# Fitting an antibody to a Bacillus KTSC domain

Charged side chains and hydrophobic patches lie side by side on this KTSC domain-containing protein from Bacillus. A binder must cover the nonpolar surface while finding partners for any charged groups it takes out of water.

Target sequence: MKRDPVQSTAMKSVGYEVAKQIVEVEFPDGDVYQYYPVPENIYKEFITADSLGTFFNKHIKPHYECRRINK

Starting antibody Fv: VH: EVKLVESGGGLVKPGGSLKLSCAASGFESNKDLLSWVRQTADKRLEWVASIDLFTLTLYSGSVKGRFTISRDIARNILYLQMSSLRSEDTAMYYCARPIVNGQQMEYWGQGTLVTVSA VL: DVVVTQTPLSLPVSLGDQASISCRSSQSLLSILGKNYLEWYLQKPGQSPKLLIYKGSNRASGVPDRFSGSGSGTDFTLKISRVEAEDLGVYYCFQDLKSPYTFGGGTKLEIK

Co-folded model of the target and the binder:
């Protein structure tokens, strides 16, 4: 999935696939995870949040299934 | 002072192509959703497409596969490449965006007219 | 697709009257964040649309407090407590919970 760099200490890059509702996150250690199914309105709130890390830990990580895709 | 200026509208025949531009100045935000919205002669508004700074592009069903939204971040220009134009695409095309960081269509340009006619 | 339906289509008023415009959605616009993804816009004659209300009930910057948005889920209302001449024009509701995003058909606020 295409990802773009973000300004955050919690993650390096973020991507979204709208049809499958998958958020893909690259972390500072190089690990890449997919979270699903994340509704597009939640993704929009995430990417426009003041702190991506805070939003992610509160509203994405505890609420959606995930899988690691690099290893 | 914020400013949005649409350009590139005009008269085209059905099946033709046109590229719209929206030049922005006075905006400093880079966490925004940018949108094209069109208004037909009967005053109905239709959302056309949206793009963020990242990977999100969204299209209305009526334009998906025919229109491509894109942006030049460095120059603050939003684009709409229109192809396979139909008479029902005739409308005033507006670009819209937040004035500060956000998702809302707070400020709209004056629009550029697209007429698709034989 | 999410359909939003405005009533009435035309709303004749006298200056100083209260005005009320309804927007009904075919699906709930309330997200799991507790936010309603419903906006209100005004297009004055000869002008581009301008945001009045976002997330159901929040006034945009510079919007007078005589405008209020209320409702949740599928039923939303825009109220103008005392209509002024500058309030005349066409009002639109808009949902941005789920693409394709959709506008209501518009409500023309006009003098009796």

Nothing was assayed: all structures and effects on binding are model predictions. Numbering runs sequentially along each chain, and each mutant was built on and compared with the incumbent, the best design so far.

At the start, the heavy-chain CDR-H2 loop lay against the target's N-terminal segment and neighboring hydrophobic residues. CDR-H3 and the light-chain loops met the helix bearing target E40, N41, K44 and E45.

## 1. CDR-H2 and CDR-L1

The mutant combining heavy-chain F54→L and light-chain S31→A was predicted to bind worse. Leucine kept phenylalanine's contacts with target D4, V6 and I47 and added V14, while alanine, like serine, only grazed target N41. These contacts did not explain the decline.

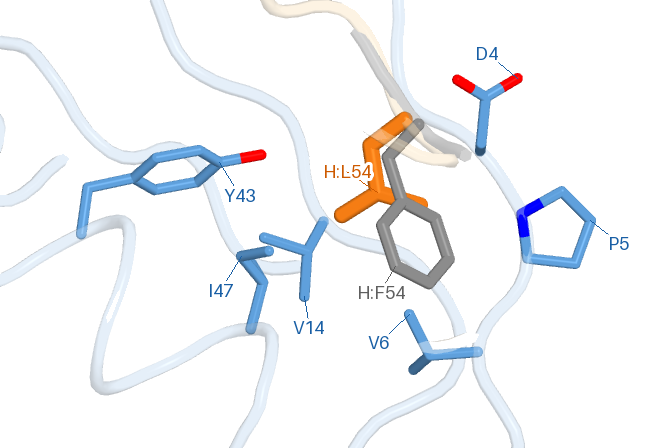
Heavy-chain F54→L near target D4, V6, V14 and I47, with the old side chain gray, the new one orange and target residues blue. In every panel, a dashed line is a polar contact in that particular model; the text follows the consensus of the predictions, so the two can differ.

## 2. CDR-H3 and CDR-L3

With heavy-chain Q103→Y and light-chain L97→F, predicted affinity was higher, and this mutant became the incumbent. Tyrosine gave up glutamine's hydrogen bond to target T48 but kept the one to E45, packing against both K44 and E45. Light-chain F97 still rested on target N41 and added a backbone hydrogen bond to it. Either ring may have helped by covering the helix more fully.

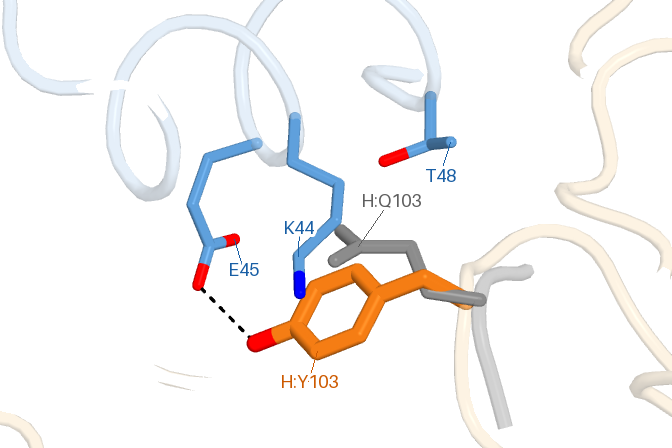
Heavy-chain Q103→Y beside target K44, E45 and T48.

## 3. CDR-H2, CDR-H3 and CDR-L3

Heavy-chain D52→S, L58→Y and G102→L, together with light-chain S99→I, had a strongly negative predicted effect. The complex could not be modelled reliably. Previously, heavy-chain D52 had touched target I47, L58 had met V18, and G102 had skimmed T48. Isoleucine cannot reproduce light-chain S99's side-chain hydrogen bond to target E40, though crowding elsewhere was also plausible.

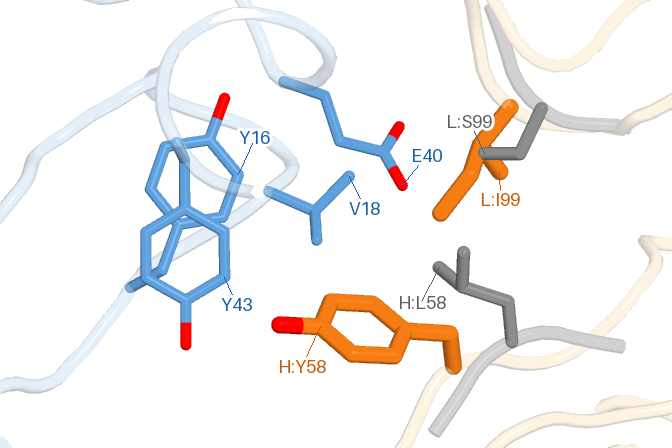
Heavy-chain L58→Y and light-chain S99→I with target Y16, V18, E40 and Y43.

## 4. CDR-H2 and CDR-H3

A mutant carrying heavy-chain L53→F, F54→L, N101→R and G102→S was predicted to bind better and replaced the incumbent. The contacts offered no clear reason. Heavy-chain positions 53 and 101 remained without steady partners, and 102 still brushed target T48. Heavy-chain L54 kept target D4 and I47 but lost V6, and heavy-chain K31 lost a hydrogen bond to the target D50 backbone. Since F54→L also appeared in mutant 1, its effect may have depended on the accompanying changes.

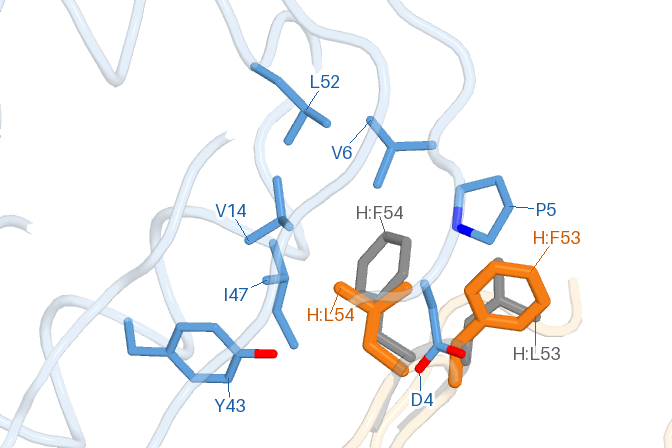
Heavy-chain L53→F and F54→L near target D4, V6, Y43 and I47.

## 5. CDR-H1 and CDR-L1

Predicted affinity was far lower for heavy-chain L33→E with light-chain L33→F, and no dependable binding geometry emerged. The light-chain leucine had nestled among target I42, E45, F55 and H59, where a rigid ring might not fit. The heavy-chain leucine had no steady target contact, but a charge there could have disturbed the antibody itself.

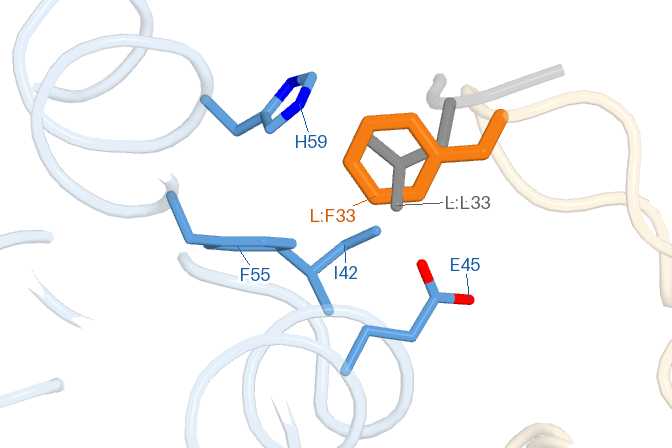
Light-chain L33→F among target I42, E45, F55 and H59.

## 6. CDR-H2

The predicted effect of heavy-chain L54→I and T55→I was negative. Position 54 still packed against target D4 and I47. Position 55 touched target K2 and D4 but lost its backbone hydrogen bond to D4. Adjacent bulky, β-branched side chains may have shifted the loop's backbone.

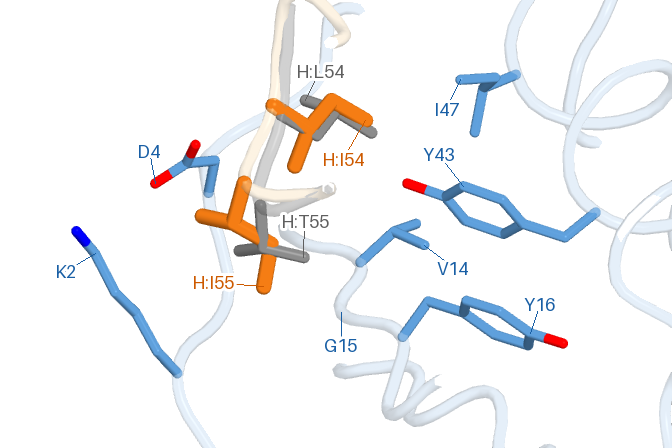
Heavy-chain L54→I and T55→I near target K2, D4 and I47.

## 7. CDR-H2 and CDR-L3

Heavy-chain L58→V plus light-chain S99→A gave lower predicted affinity. The shorter valine scarcely reached target V18 and E40, which leucine had covered. Alanine kept the backbone hydrogen bond to target E40 but lacked the hydroxyl that had also engaged it. Heavy-chain T55 lost contact with target K2 as well. Both changes trimmed the interface near E40, so either could have mattered.

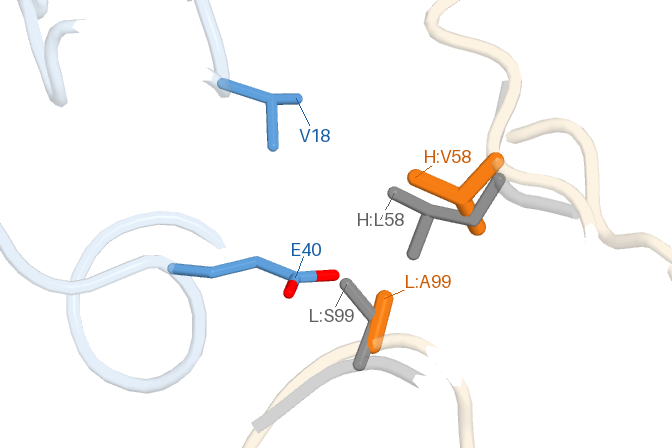
Heavy-chain L58→V and light-chain S99→A beside target V18 and E40.

## 8. CDR-H2, CDR-H3, CDR-L1 and CDR-L3

Heavy-chain L54→V and Y103→E, joined by light-chain Y37→S and F97→A, were predicted to bind much worse. The mutant's placement on the target was uncertain. The changes shortened the side chain next to target D4 and I47 and removed rings that had covered target N41, K44 and E45. Lost packing was a likely cause, perhaps compounded by a new negative charge near E45.

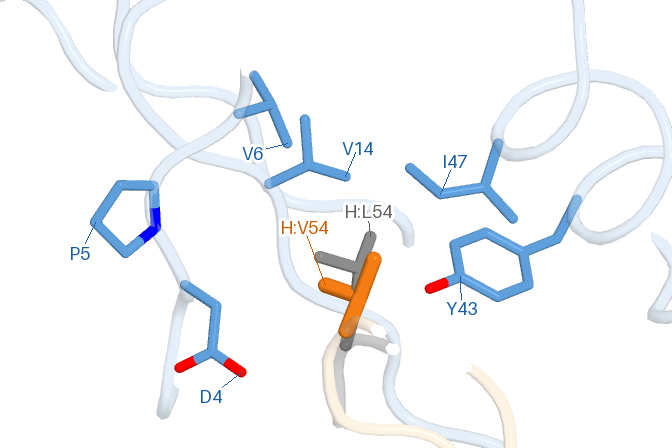
Heavy-chain L54→V near target D4, V6, V14 and I47.

## 9. CDR-L1 and CDR-L3

For light-chain I32→Y, L33→H, K35→R and F97→N, the predicted effect was sharply negative. Tyrosine kept target I42 and reached H63, Y64 and the H59 backbone, while arginine preserved the salt bridge to target E45. However, histidine retained only I42 from leucine's pocket, and asparagine traded packing on target N41 for a hydrogen bond. The new contacts apparently did not repay the lost hydrophobic fit.

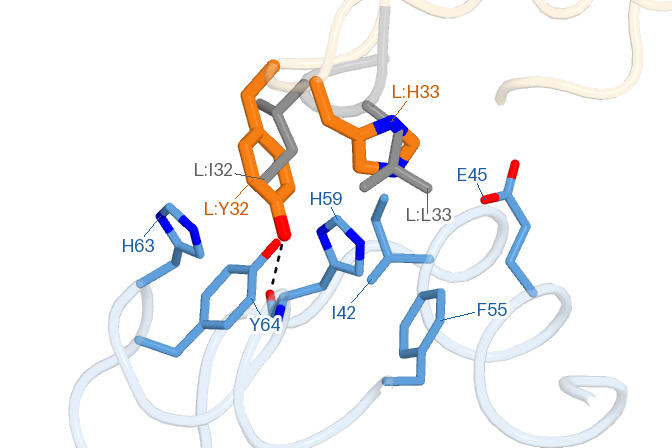
Light-chain I32→Y and L33→H with target I42, F55, H59, H63 and Y64.

## 10. CDR-L1

Light-chain S31→G and Y37→N lowered predicted affinity. Position 31 stayed marginal. Tyrosine had packed on target N41 and E45 and hydrogen-bonded to E45, whereas asparagine only hydrogen-bonded to N41. Light-chain L33 also slipped off target I42, and CDR-H2 contacts rearranged. The ring probably mattered, although glycine may have loosened the loop too.

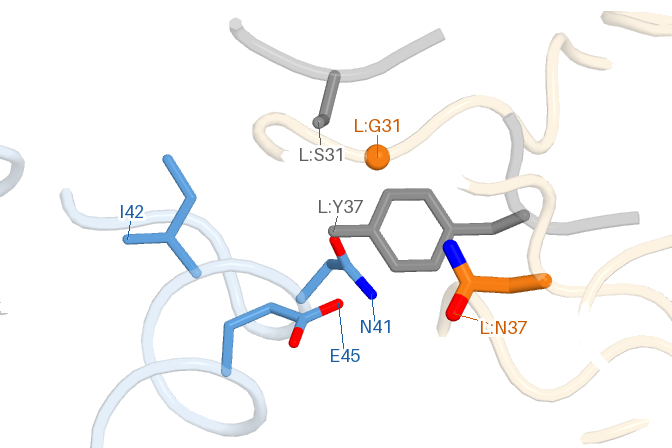
Light-chain S31→G and Y37→N beside target N41, I42 and E45.

## 11. CDR-H2 and CDR-L1

Pairing heavy-chain L54→I with light-chain Y37→R made predicted affinity much lower. Isoleucine kept target I47 and exchanged D4 for G15. Arginine lost tyrosine's contacts with target N41 and E45 and sat near the likewise positive K44, suggesting repulsion. Light-chain S99 also lost its backbone hydrogen bond to target E40.

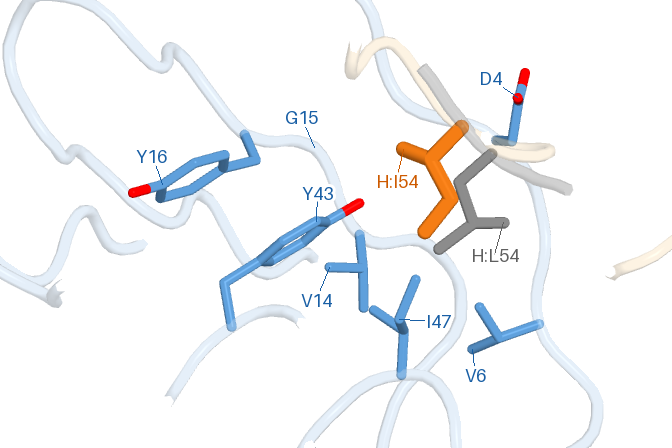
Heavy-chain L54→I near target D4, G15 and I47.

## 12. CDR-H2 and CDR-L1

The mutant with heavy-chain T55→Y and light-chain K35→N was predicted to bind worse. Tyrosine lost threonine's packing on target K2 and its backbone hydrogen bond to D4. Asparagine replaced the salt bridge to target E45 with a neutral hydrogen bond. Heavy-chain L58 also left target V18 and E40, and light-chain Y101 stopped packing on E40, suggesting a wider shift.

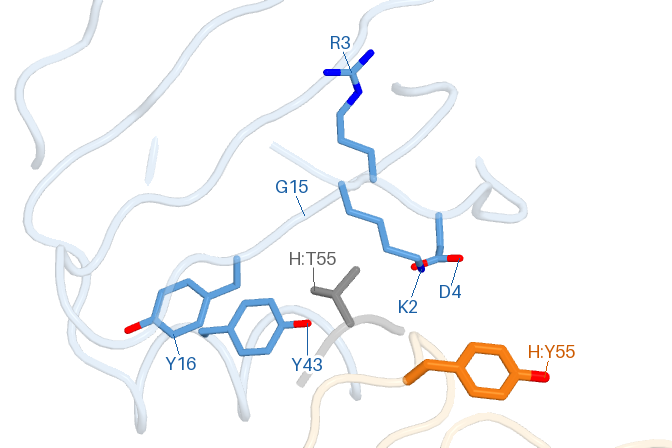
Heavy-chain T55→Y beside target K2, R3 and D4.

## 13. CDR-H2

Heavy-chain D52→I and L56→V had a positive predicted effect and were carried forward in a new incumbent. Aspartate had only skimmed target Y43 and I47, whereas isoleucine packed on Y43. Valine met target Y16 as well as Y43. Nearby, heavy-chain L54 exchanged packing on target D4 and I47 for a backbone hydrogen bond to D4, heavy-chain F53 reached D4, and heavy-chain L33 reached target K44. Removing a charge beside hydrophobic surface may have let the loop settle.

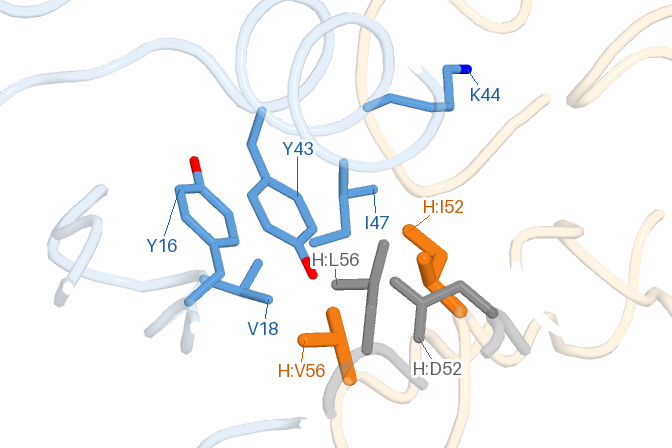
Heavy-chain D52→I and L56→V near target Y16, Y43, K44 and I47.

## 14. CDR-H2 and CDR-L2

Predicted affinity was essentially unchanged by heavy-chain T55→F and light-chain K55→N, so the incumbent stayed. Phenylalanine lost the hydroxyl's hydrogen bond to target D4 but kept the backbone one and spread across K2, R3 and D4. Light-chain position 55 lost only a glancing contact with target E45. Alongside mutants 6 and 12, this suggested that the backbone bond mattered more than threonine itself.

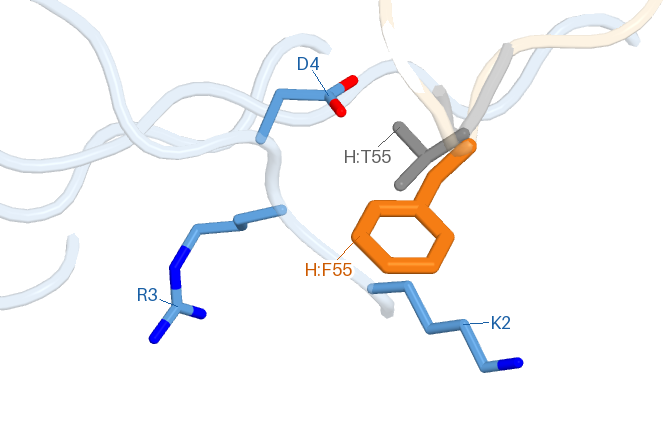
Heavy-chain T55→F against target K2, R3 and D4.

## 15. CDR-H2

Heavy-chain F53→Y with L54→I was predicted to bind about as well as the incumbent, which was retained. Tyrosine stayed on target D4, left I47 and hydrogen-bonded to the P5 backbone. Position 54 lost its backbone hydrogen bond to target D4. The gains and losses may have cancelled.

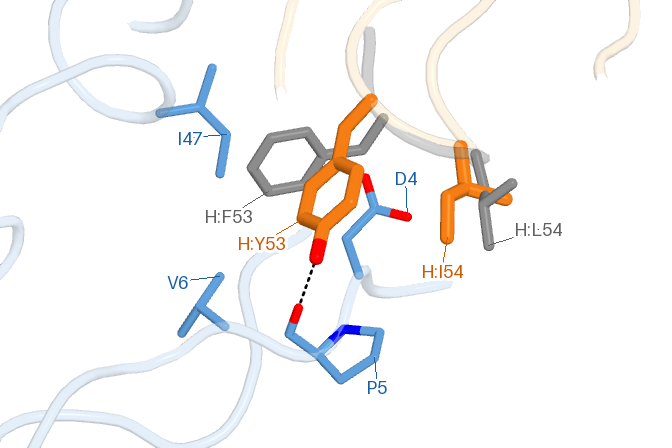
Heavy-chain F53→Y and L54→I near target D4, P5 and I47.

## 16. CDR-H3 and CDR-L1

The predicted effect of heavy-chain S102→Q and light-chain K35→N was neutral, and neither change was kept. Glutamine still packed on target T48 and added a hydrogen bond to its backbone. The salt bridge to target E45 again became a hydrogen bond, while light-chain Y37 gained contacts with target K44 and the N41 backbone. The bridge thus seemed replaceable, at least with these compensations.

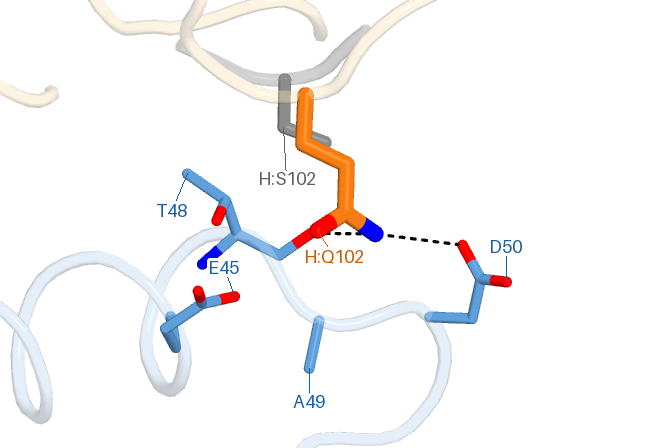
Heavy-chain S102→Q near target E45, T48, A49 and D50.

## The resulting design

Mutant 13 was the best overall, with a confidently modelled interface and far higher predicted affinity than the start. It carried heavy-chain D52→I, L53→F, F54→L, L56→V, N101→R, G102→S and Q103→Y, plus light-chain L97→F. No change was tried alone, so credit belonged to the combinations.

Final sequence: VH: EVKLVESGGGLVKPGGSLKLSCAASGFESNKDLLSWVRQTADKRLEWVASIIFLTVTLYSGSVKGRFTISRDIARNILYLQMSSLRSEDTAMYYCARPIVRSYQMEYWGQGTLVTVSA VL: DVVVTQTPLSLPVSLGDQASISCRSSQSLLSILGKNYLEWYLQKPGQSPKLLIYKGSNRASGVPDRFSGSGSGTDFTLKISRVEAEDLGVYYCFQDFKSPYTFGGGTKLEIK

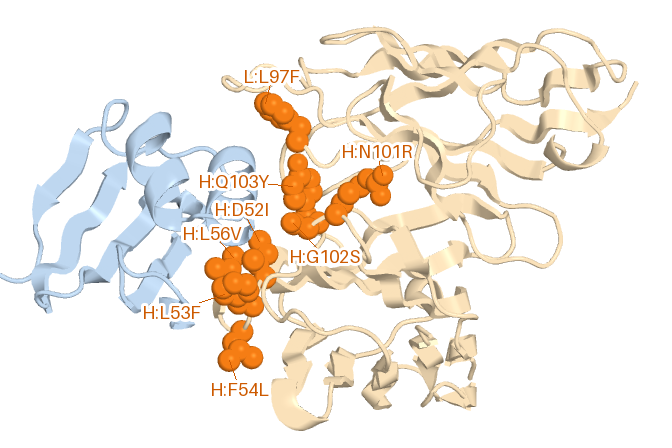
The final complex, with the target pale blue, the binder pale orange and side chains differing from the start as orange spheres.

## What this target wants

Along the target's helix, the predictions favored aromatic cover with well-placed polar groups: heavy-chain Y103 over K44 and E45, light-chain Y37 over N41 and E45, and light-chain F97 on N41. Light-chain S99 and Y101 supplied hydrogen bonds to target E40, and light-chain D96 paired with K44. Light-chain K35 paired with target E45, though a neutral donor could sometimes substitute.

On the hydrophobic patches, the predictions favored aliphatic side chains: light-chain L33 among target I42, F55 and H59, heavy-chain I52 and V56 on Y43, and heavy-chain L58 reaching V18. Heavy-chain positions 53 and 55 tolerated some variation, with the backbone of 55 hydrogen-bonded to target D4.

The predictions argued against combinations that stripped rings from the helix, put a ring at light-chain 33, brought a positive charge close to target K44, removed the hydroxyl beside E40, or broke the backbone bond from heavy-chain 55 to target D4.